# Nanobody design against UPF0215 protein DRJ69_04765

The target was UPF0215 protein DRJ69_04765 from the TACK group.

Target sequence: MAGSATSYRNAHNLAVLSIEGGSLPGGFKVKGSKAALLGVLMRRFRVEDLSWRLVDVDGLDGTEKALELASELAPCDIVMLGGVSYAGFNLIDPVRLTEKLGRPVVVVVEERPDNEAVRAALIKHFEDWEERWRVFEELASRSPIVEVKPREGGPVYVEAVGMPIVEAEAIVKELTKWGRTPEPLRAARLLVKGVSRSLLKKLLSSDR

Starting nanobody, numbered sequentially: EVQLVESGGGLVQAGGSLRLSCVASGITISNHWMAWYRQPPGNERDWVATISDKRISYADSVKGRFTVSRDNAKNTLYLQMNSLEPEDTATYYCWDSYHLIWGQGTLVTVSS

Co-folded model of the target and the binder:
């Protein structure tokens, strides 16, 4: 592809729903291990809203919980994910998100995906490995992996469903102000730490 | 059945203009991210322009000369090409990223 996409340099005007996962301190593993899933709506580099769900570690509810967050935090122009694996191998399926929301999904990770290693791990640990693997397989069929080099820090790797990959690359570059992480994901990572701690306190204190 | 059909290509002299159309059937394109690509003879397919509800983007080589637009009532995507140069000679393709479909293409030949 000839160079990076040249755009209006206006990605900050998009309403970006970022989704990030956290761990609950002290672990709820004995009681069906759970982790926080946080959605953050950002526009013009400002957090406009946020909400959270609990997902099962290694469960199958990640995509449905992401759809619930998207519905509650509507409307967004794009969804940005910090990966597809959450709480172990509880996956958020970018293709299904795009289909259900009618909005593009951009996946940004700091390490180049190794899908053969993922497949091997799934086969080893999950009876339903094939359904989980399909999430990775379908994403790979819809998007190449593009390396994006920021002004500072190491590269990130980008995939996209529902928009041209050159457009996703441009958007990631436009939204990266500090280091290598786009601001919507950077904010969500910071916030999910606090939300995770507060959720633990609430769950323990609520006796629910 | 989902289809994209391009039209409007032809032979034009350098400096001239053409308007390409891409009519979609079987889908509604108004909420999609759509794109134009082109394939010069003997070369790979290159991205030209993208359009969505809030964002329009162009390759550097066409910025200022080409304009992408759409008409939701006609379910049609357009590419207005002005100040055409021989280097713009290519088959132009419409693309819908949701369905990973291409049209059959429309040939644009720009003579010097």

All structures and effects on binding were computed from models of the complex rather than measured.

## 1. Positions 54 and 98

The first variant swapped K to Y at position 54 (CDR2) and Y to I at position 98 (CDR3). K54 had formed a salt bridge with target D77 near the like-charged R43, while Y98 touched target G102.

The calculation disfavored the pair, so the starting design remained the template. In a shifted pose, Y54 met target L14 and D77, and I98 still touched G102. Binder R55 lost target I171, a possible cost.

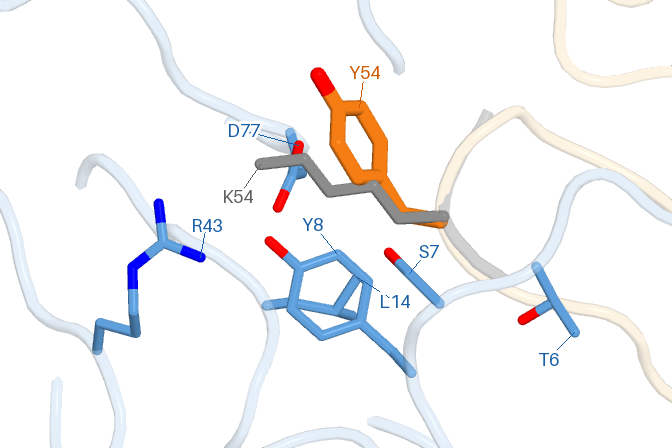
K to Y at position 54 (old side chain gray, new orange), with target residues including L14, R43 and D77 in blue. These views use one predicted model apiece and draw its polar contacts as dashes; the text follows the consensus of the predictions, so the two can differ.

## 2. Positions 54, 58 and 100

The swaps were K to L at position 54, Y to H at 58 (CDR2) and L to W at 100 (CDR3). K54 had paired with target D77, Y58 lacked a consistent partner, and L100 grazed target R142.

This variant was favored by the calculation and became the template. L54 rested against target L14 and D77, H58 brushed A5, and W100 leaned on R142. Binder W33 traded target I171 for P164, and R55 gained a hydrogen bond to target R9's backbone. Removing a positive charge near R43 may have helped, though no swap was isolated.

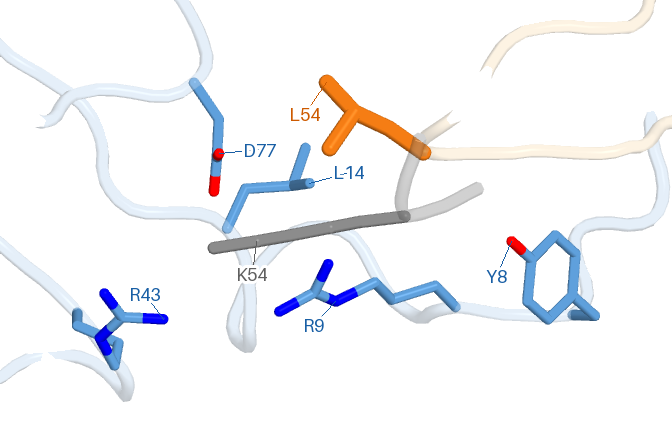
K to L at position 54, with target L14, R43 and D77.

## 3. Positions 33, 55 and 100

Next came W to Q at position 33 (CDR1), R to D at 55 (CDR2) and W to T at 100. W33 had covered target P104, M163, P164 and E167, R55 formed salt bridges with target E167 and E174, and W100 touched R142.

The calculation strongly disfavored the set and found no reliable placement. Losing W33's broad ring and putting an acid near two glutamates were both plausible causes.

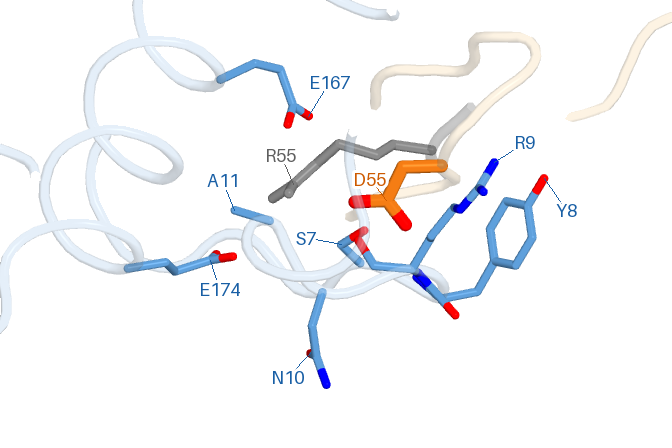
R to D at position 55, overlaid on the template's pose, with target R9, E167 and E174.

## 4. Positions 54, 97 and 98

This variant combined L to Y at position 54, S to Y at 97 (CDR3) and Y to R at 98. L54 had touched target L14 and D77. S97 hydrogen-bonded to the target backbone at G162 and M163, as Y98 did at G102.

It was strongly disfavored. Y54 made a backbone hydrogen bond with target R9, Y97 lay across target G162 to P164, and R98 bonded to target E99's backbone. The nanobody moved, perhaps to fit the added bulk, separating its framework W47 from target V166 and its T50 from E167.

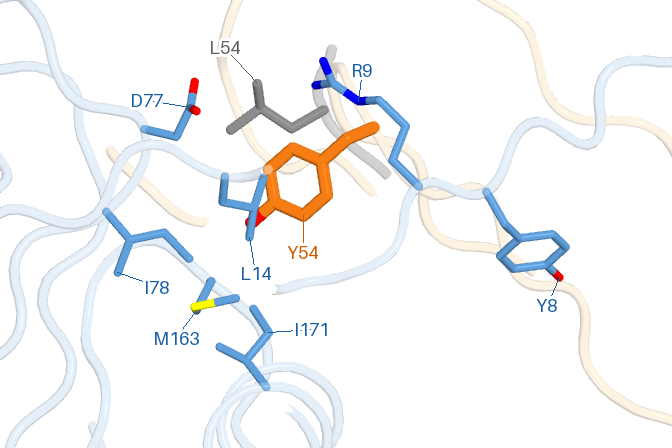
L to Y at position 54, with target R9, L14 and I171.

## 5. Positions 55 and 100

The swaps were R to Q at position 55 and W to N at 100. R55 had engaged target R9, E167, I171 and E174, while W100 lay against target R142.

The calculation favored the pair, making this the template. Q55 rested on target Y8, which binder I56 no longer touched, and N100 kept the R142 contact. Binder S97 gained a backbone hydrogen bond to R142, which may have helped offset the lost salt bridges.

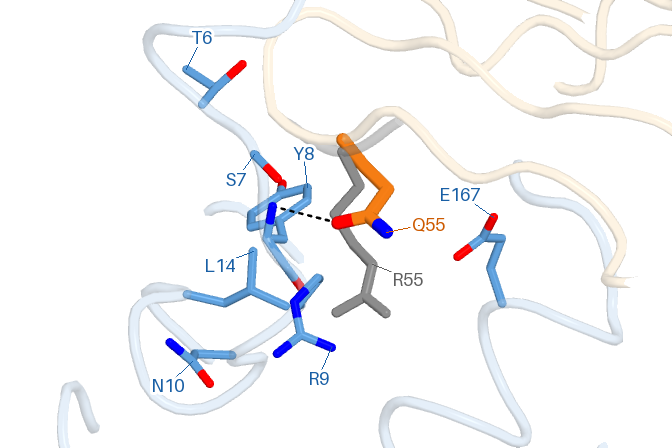
R to Q at position 55, with target Y8, R9 and E167.

## 6. Positions 54 and 57

Within CDR2, L to F at position 54 accompanied S to N at 57. L54 had touched target D77, and S57 hydrogen-bonded to target E167.

The result was strongly disfavored by the calculation. F54 contacted target L14 and D77, and N57 kept the bond to E167, so the contacts did not explain the drop.

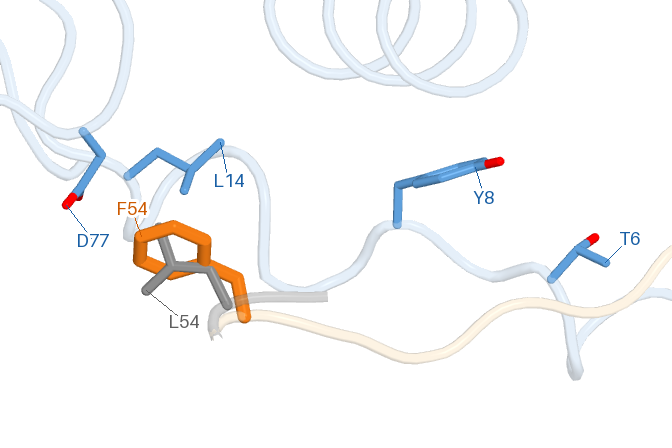
L to F at position 54, with target L14 and D77.

## 7. Positions 50 and 54

This variant carried T to S at position 50 (CDR2) and L to V at 54. T50 had touched target P164 and hydrogen-bonded to E167, while L54 met target D77.

The calculation disfavored it. S50 kept E167 but lost P164, and V54 touched target L14 instead of D77. The pose moved, giving binder D53 a salt bridge with target R103 that apparently did not compensate for the shorter side chains.

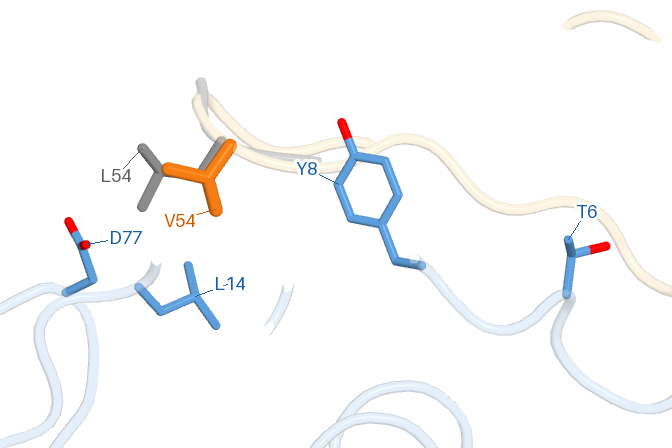
L to V at position 54, with target L14 and D77.

## 8. Positions 50, 54 and 57

The swaps were T to D at position 50, L to R at 54 and S to T at 57. T50 and S57 had both hydrogen-bonded to target E167, and L54 touched target D77.

Strongly disfavored by the calculation, the variant had no dependable pose. D50 may have repelled E167, and R54 may have met the like charge of target R43.

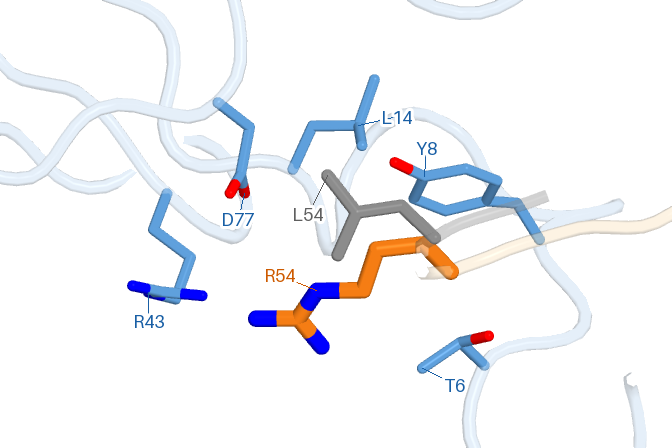
L to R at position 54, overlaid on the template's pose, with target R43 and D77.

## 9. Positions 35 and 52

A to V at position 35 (CDR1) came with S to V at 52 (CDR2). A35 had only skimmed target P164, and S52 had no regular partner.

The calculation strongly disfavored the pair and could not place the nanobody with confidence. The sparse original contacts gave little explanation, though room for branched side chains may have been lacking.

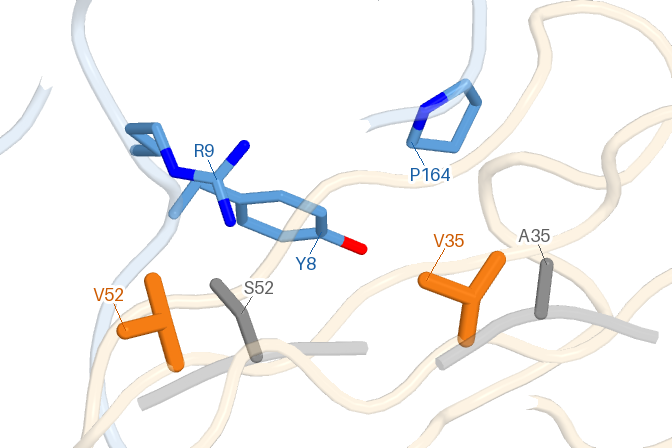
A to V at position 35 and S to V at 52, with target Y8, R9 and P164.

## 10. Positions 97, 98 and 100

CDR3 received S to G at position 97, Y to F at 98 and N to L at 100. S97 had hydrogen-bonded to target R142 and G162, and Y98 to target E99's backbone, while N100 touched R142.

This combination was disfavored. In an altered pose, G97 grazed target T98 and G162, F98 retained target G102, and L100 met target R142 and V161. The lost hydrogen bonds probably outweighed the added nonpolar contact.

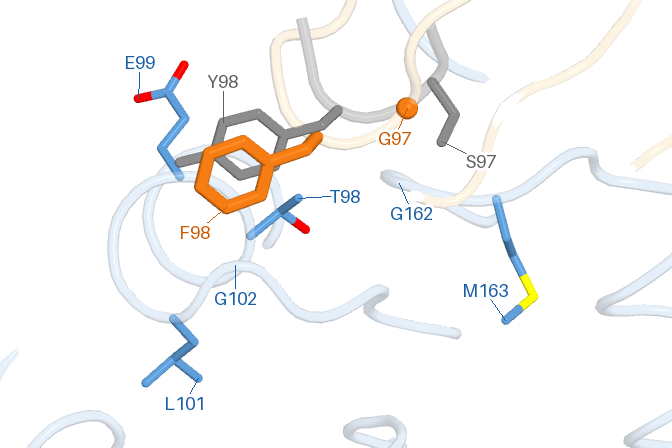
Y to F at position 98 and S to G at 97, with target E99, G102 and G162.

## 11. Positions 53 and 55

The CDR2 swaps were D to R at position 53 and Q to L at 55. D53 had brushed target R103, and Q55 rested on target Y8.

The calculation strongly disfavored them. R53 formed a salt bridge with target D77, and L55 touched target N10. The new pairing may have pulled the nanobody aside, since its L54 lost D77 and its W33 lost target P164.

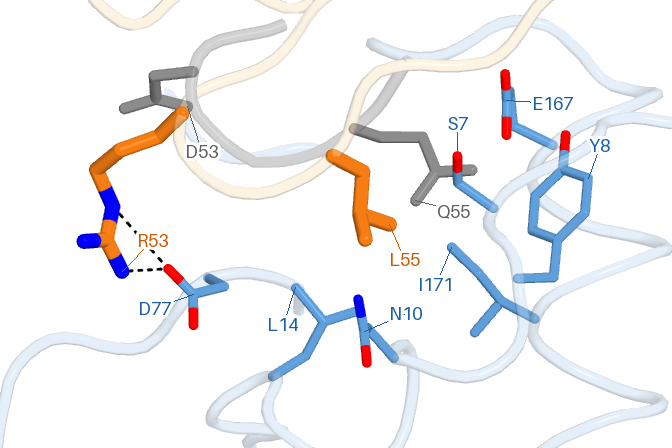
Q to L at position 55 and D to R at 53, with target Y8, N10 and D77.

## 12. Positions 52, 54 and 95

This variant combined S to F at position 52, L to S at 54 and W to M at 95 (CDR3). S52 had lacked a stable contact, L54 touched target D77, and W95 covered target M163 and P164.

It was strongly disfavored. No new side chain held a lasting contact, the pose changed, and binder S97 lost its bonds to target R142 and G162. Removing W95's ring likely contributed.

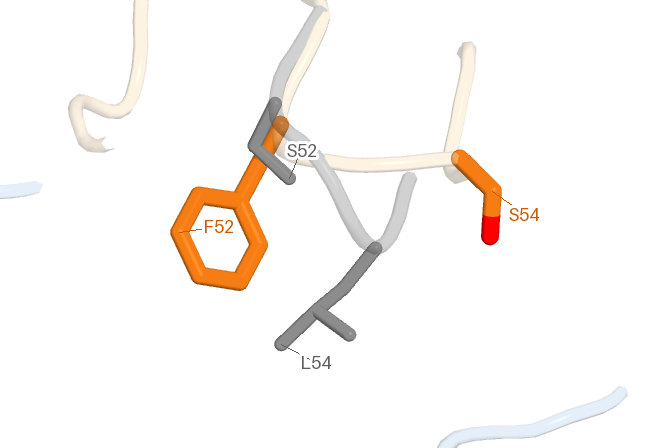
L to S at position 54 and S to F at 52, with the template overlaid on the new pose and no target residue near enough to draw.

## 13. Positions 50 and 53

Next were T to K at position 50 and D to T at 53. T50 had sat against target P164 and E167, while D53 only just reached target R103.

The calculation strongly disfavored this variant, leaving its placement uncertain. Although lysine complements glutamate in charge, it may have been too long for the space beside E167.

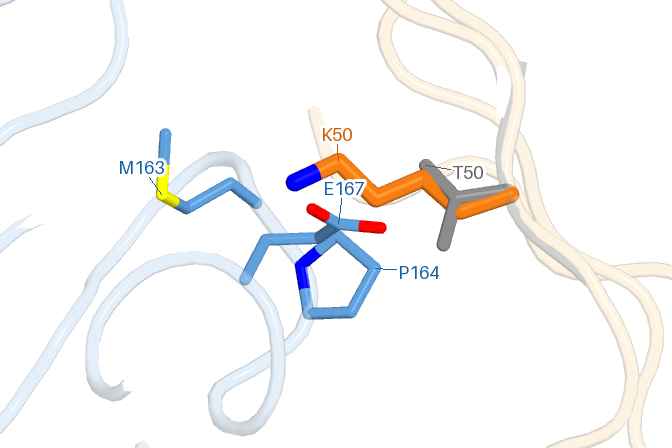
T to K at position 50, overlaid on the template's pose, with target M163, P164 and E167.

## 14. Positions 33 and 98

The swaps were W to I at position 33 and Y to L at 98. W33 had spanned target Y8, P104, M163, P164 and E167, while Y98 engaged target T98, E99 and G102.

The pair was strongly disfavored, and no trustworthy pose emerged. Smaller aliphatic side chains probably could not replace the rings' surface or tyrosine's hydrogen bond.

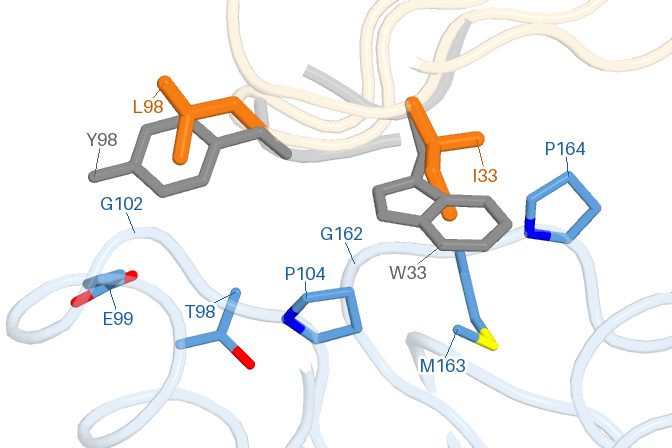
W to I at position 33 and Y to L at 98, overlaid on the template's pose, with target G102, P104 and M163.

## 15. Positions 54, 57 and 98

This variant carried L to F at position 54, S to D at 57 and Y to K at 98. L54 had touched target D77, S57 bonded to target E167, and Y98 met target T98, E99 and G102.

The calculation strongly disfavored it. In a displaced pose, F54 touched target L14 and D77, D57 sat against E167, and K98 made a backbone hydrogen bond to target R142. Repulsion between the acids and lost tyrosine packing were likely costs.

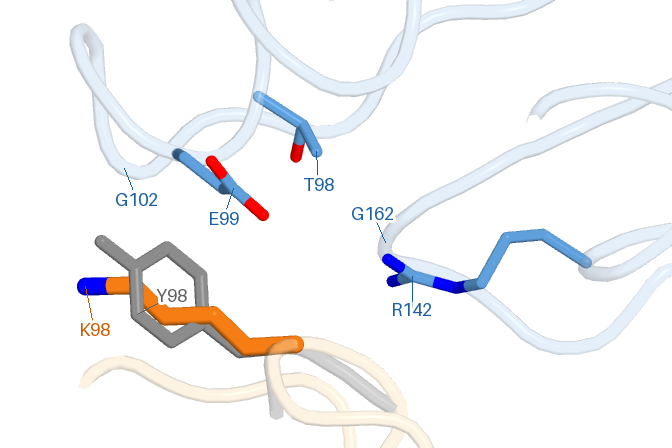
Y to K at position 98, with target E99, G102 and R142.

## 16. Positions 35 and 100

A to V at position 35 was paired with N to Y at 100. A35 had grazed target P164, and N100 leaned on target R142.

These swaps were strongly disfavored by the calculation. V35 pressed on P164, and Y100 kept R142 while bonding to target S141's backbone. However, binder W95 lost target M163 and S97 lost its R142 bond, suggesting that added bulk disturbed neighboring contacts.

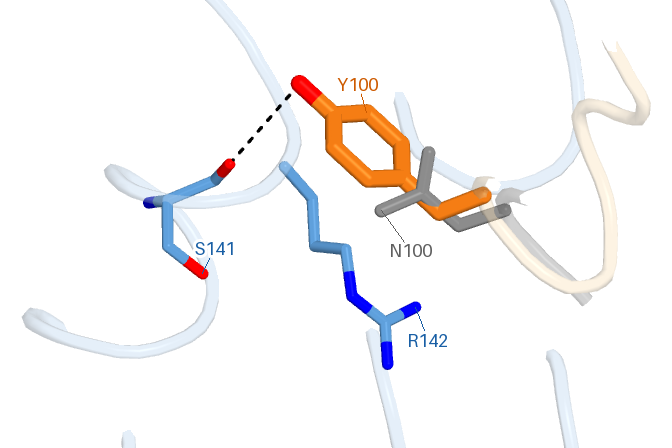
N to Y at position 100, with target S141 and R142.

## What the predictions favored

Variant 5 was best overall, with a confidently predicted interface. It differed from the start by K to L at position 54, R to Q at 55, Y to H at 58 and L to N at 100.

Final sequence: EVQLVESGGGLVQAGGSLRLSCVASGITISNHWMAWYRQPPGNERDWVATISDLQISHADSVKGRFTVSRDNAKNTLYLQMNSLEPEDTATYYCWDSYHNIWGQGTLVTVSS

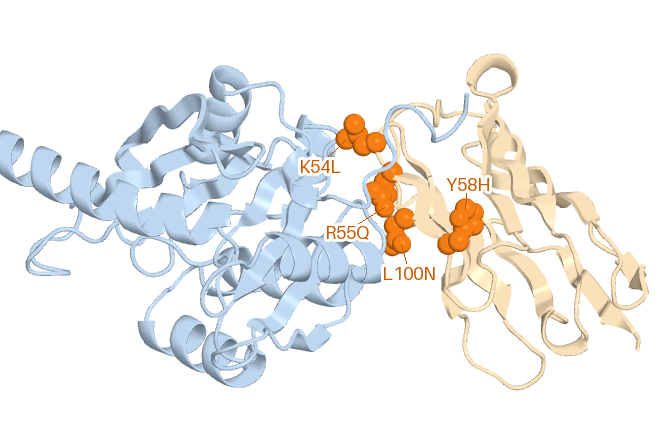
The final complex, with the target pale blue, the binder pale orange and side chains differing from the start as orange spheres.

Because swaps always came in groups, preferences at single positions remained inferences. The predictions favored large aromatics, W33 and W95, over target M163 and P164, with W47 against V166. They also favored small hydroxyl residues, T50 and S57, bonding to target E167, and S97 and Y98 bonding to the target backbone. Leucine suited binder position 54, and neutral amides sufficed at 55 and 100.

The changes to avoid, by these predictions, were acids near target E167, lysine at binder position 50, extra bulk at 35 or 52, and loss of the rings at 33, 95 or 98.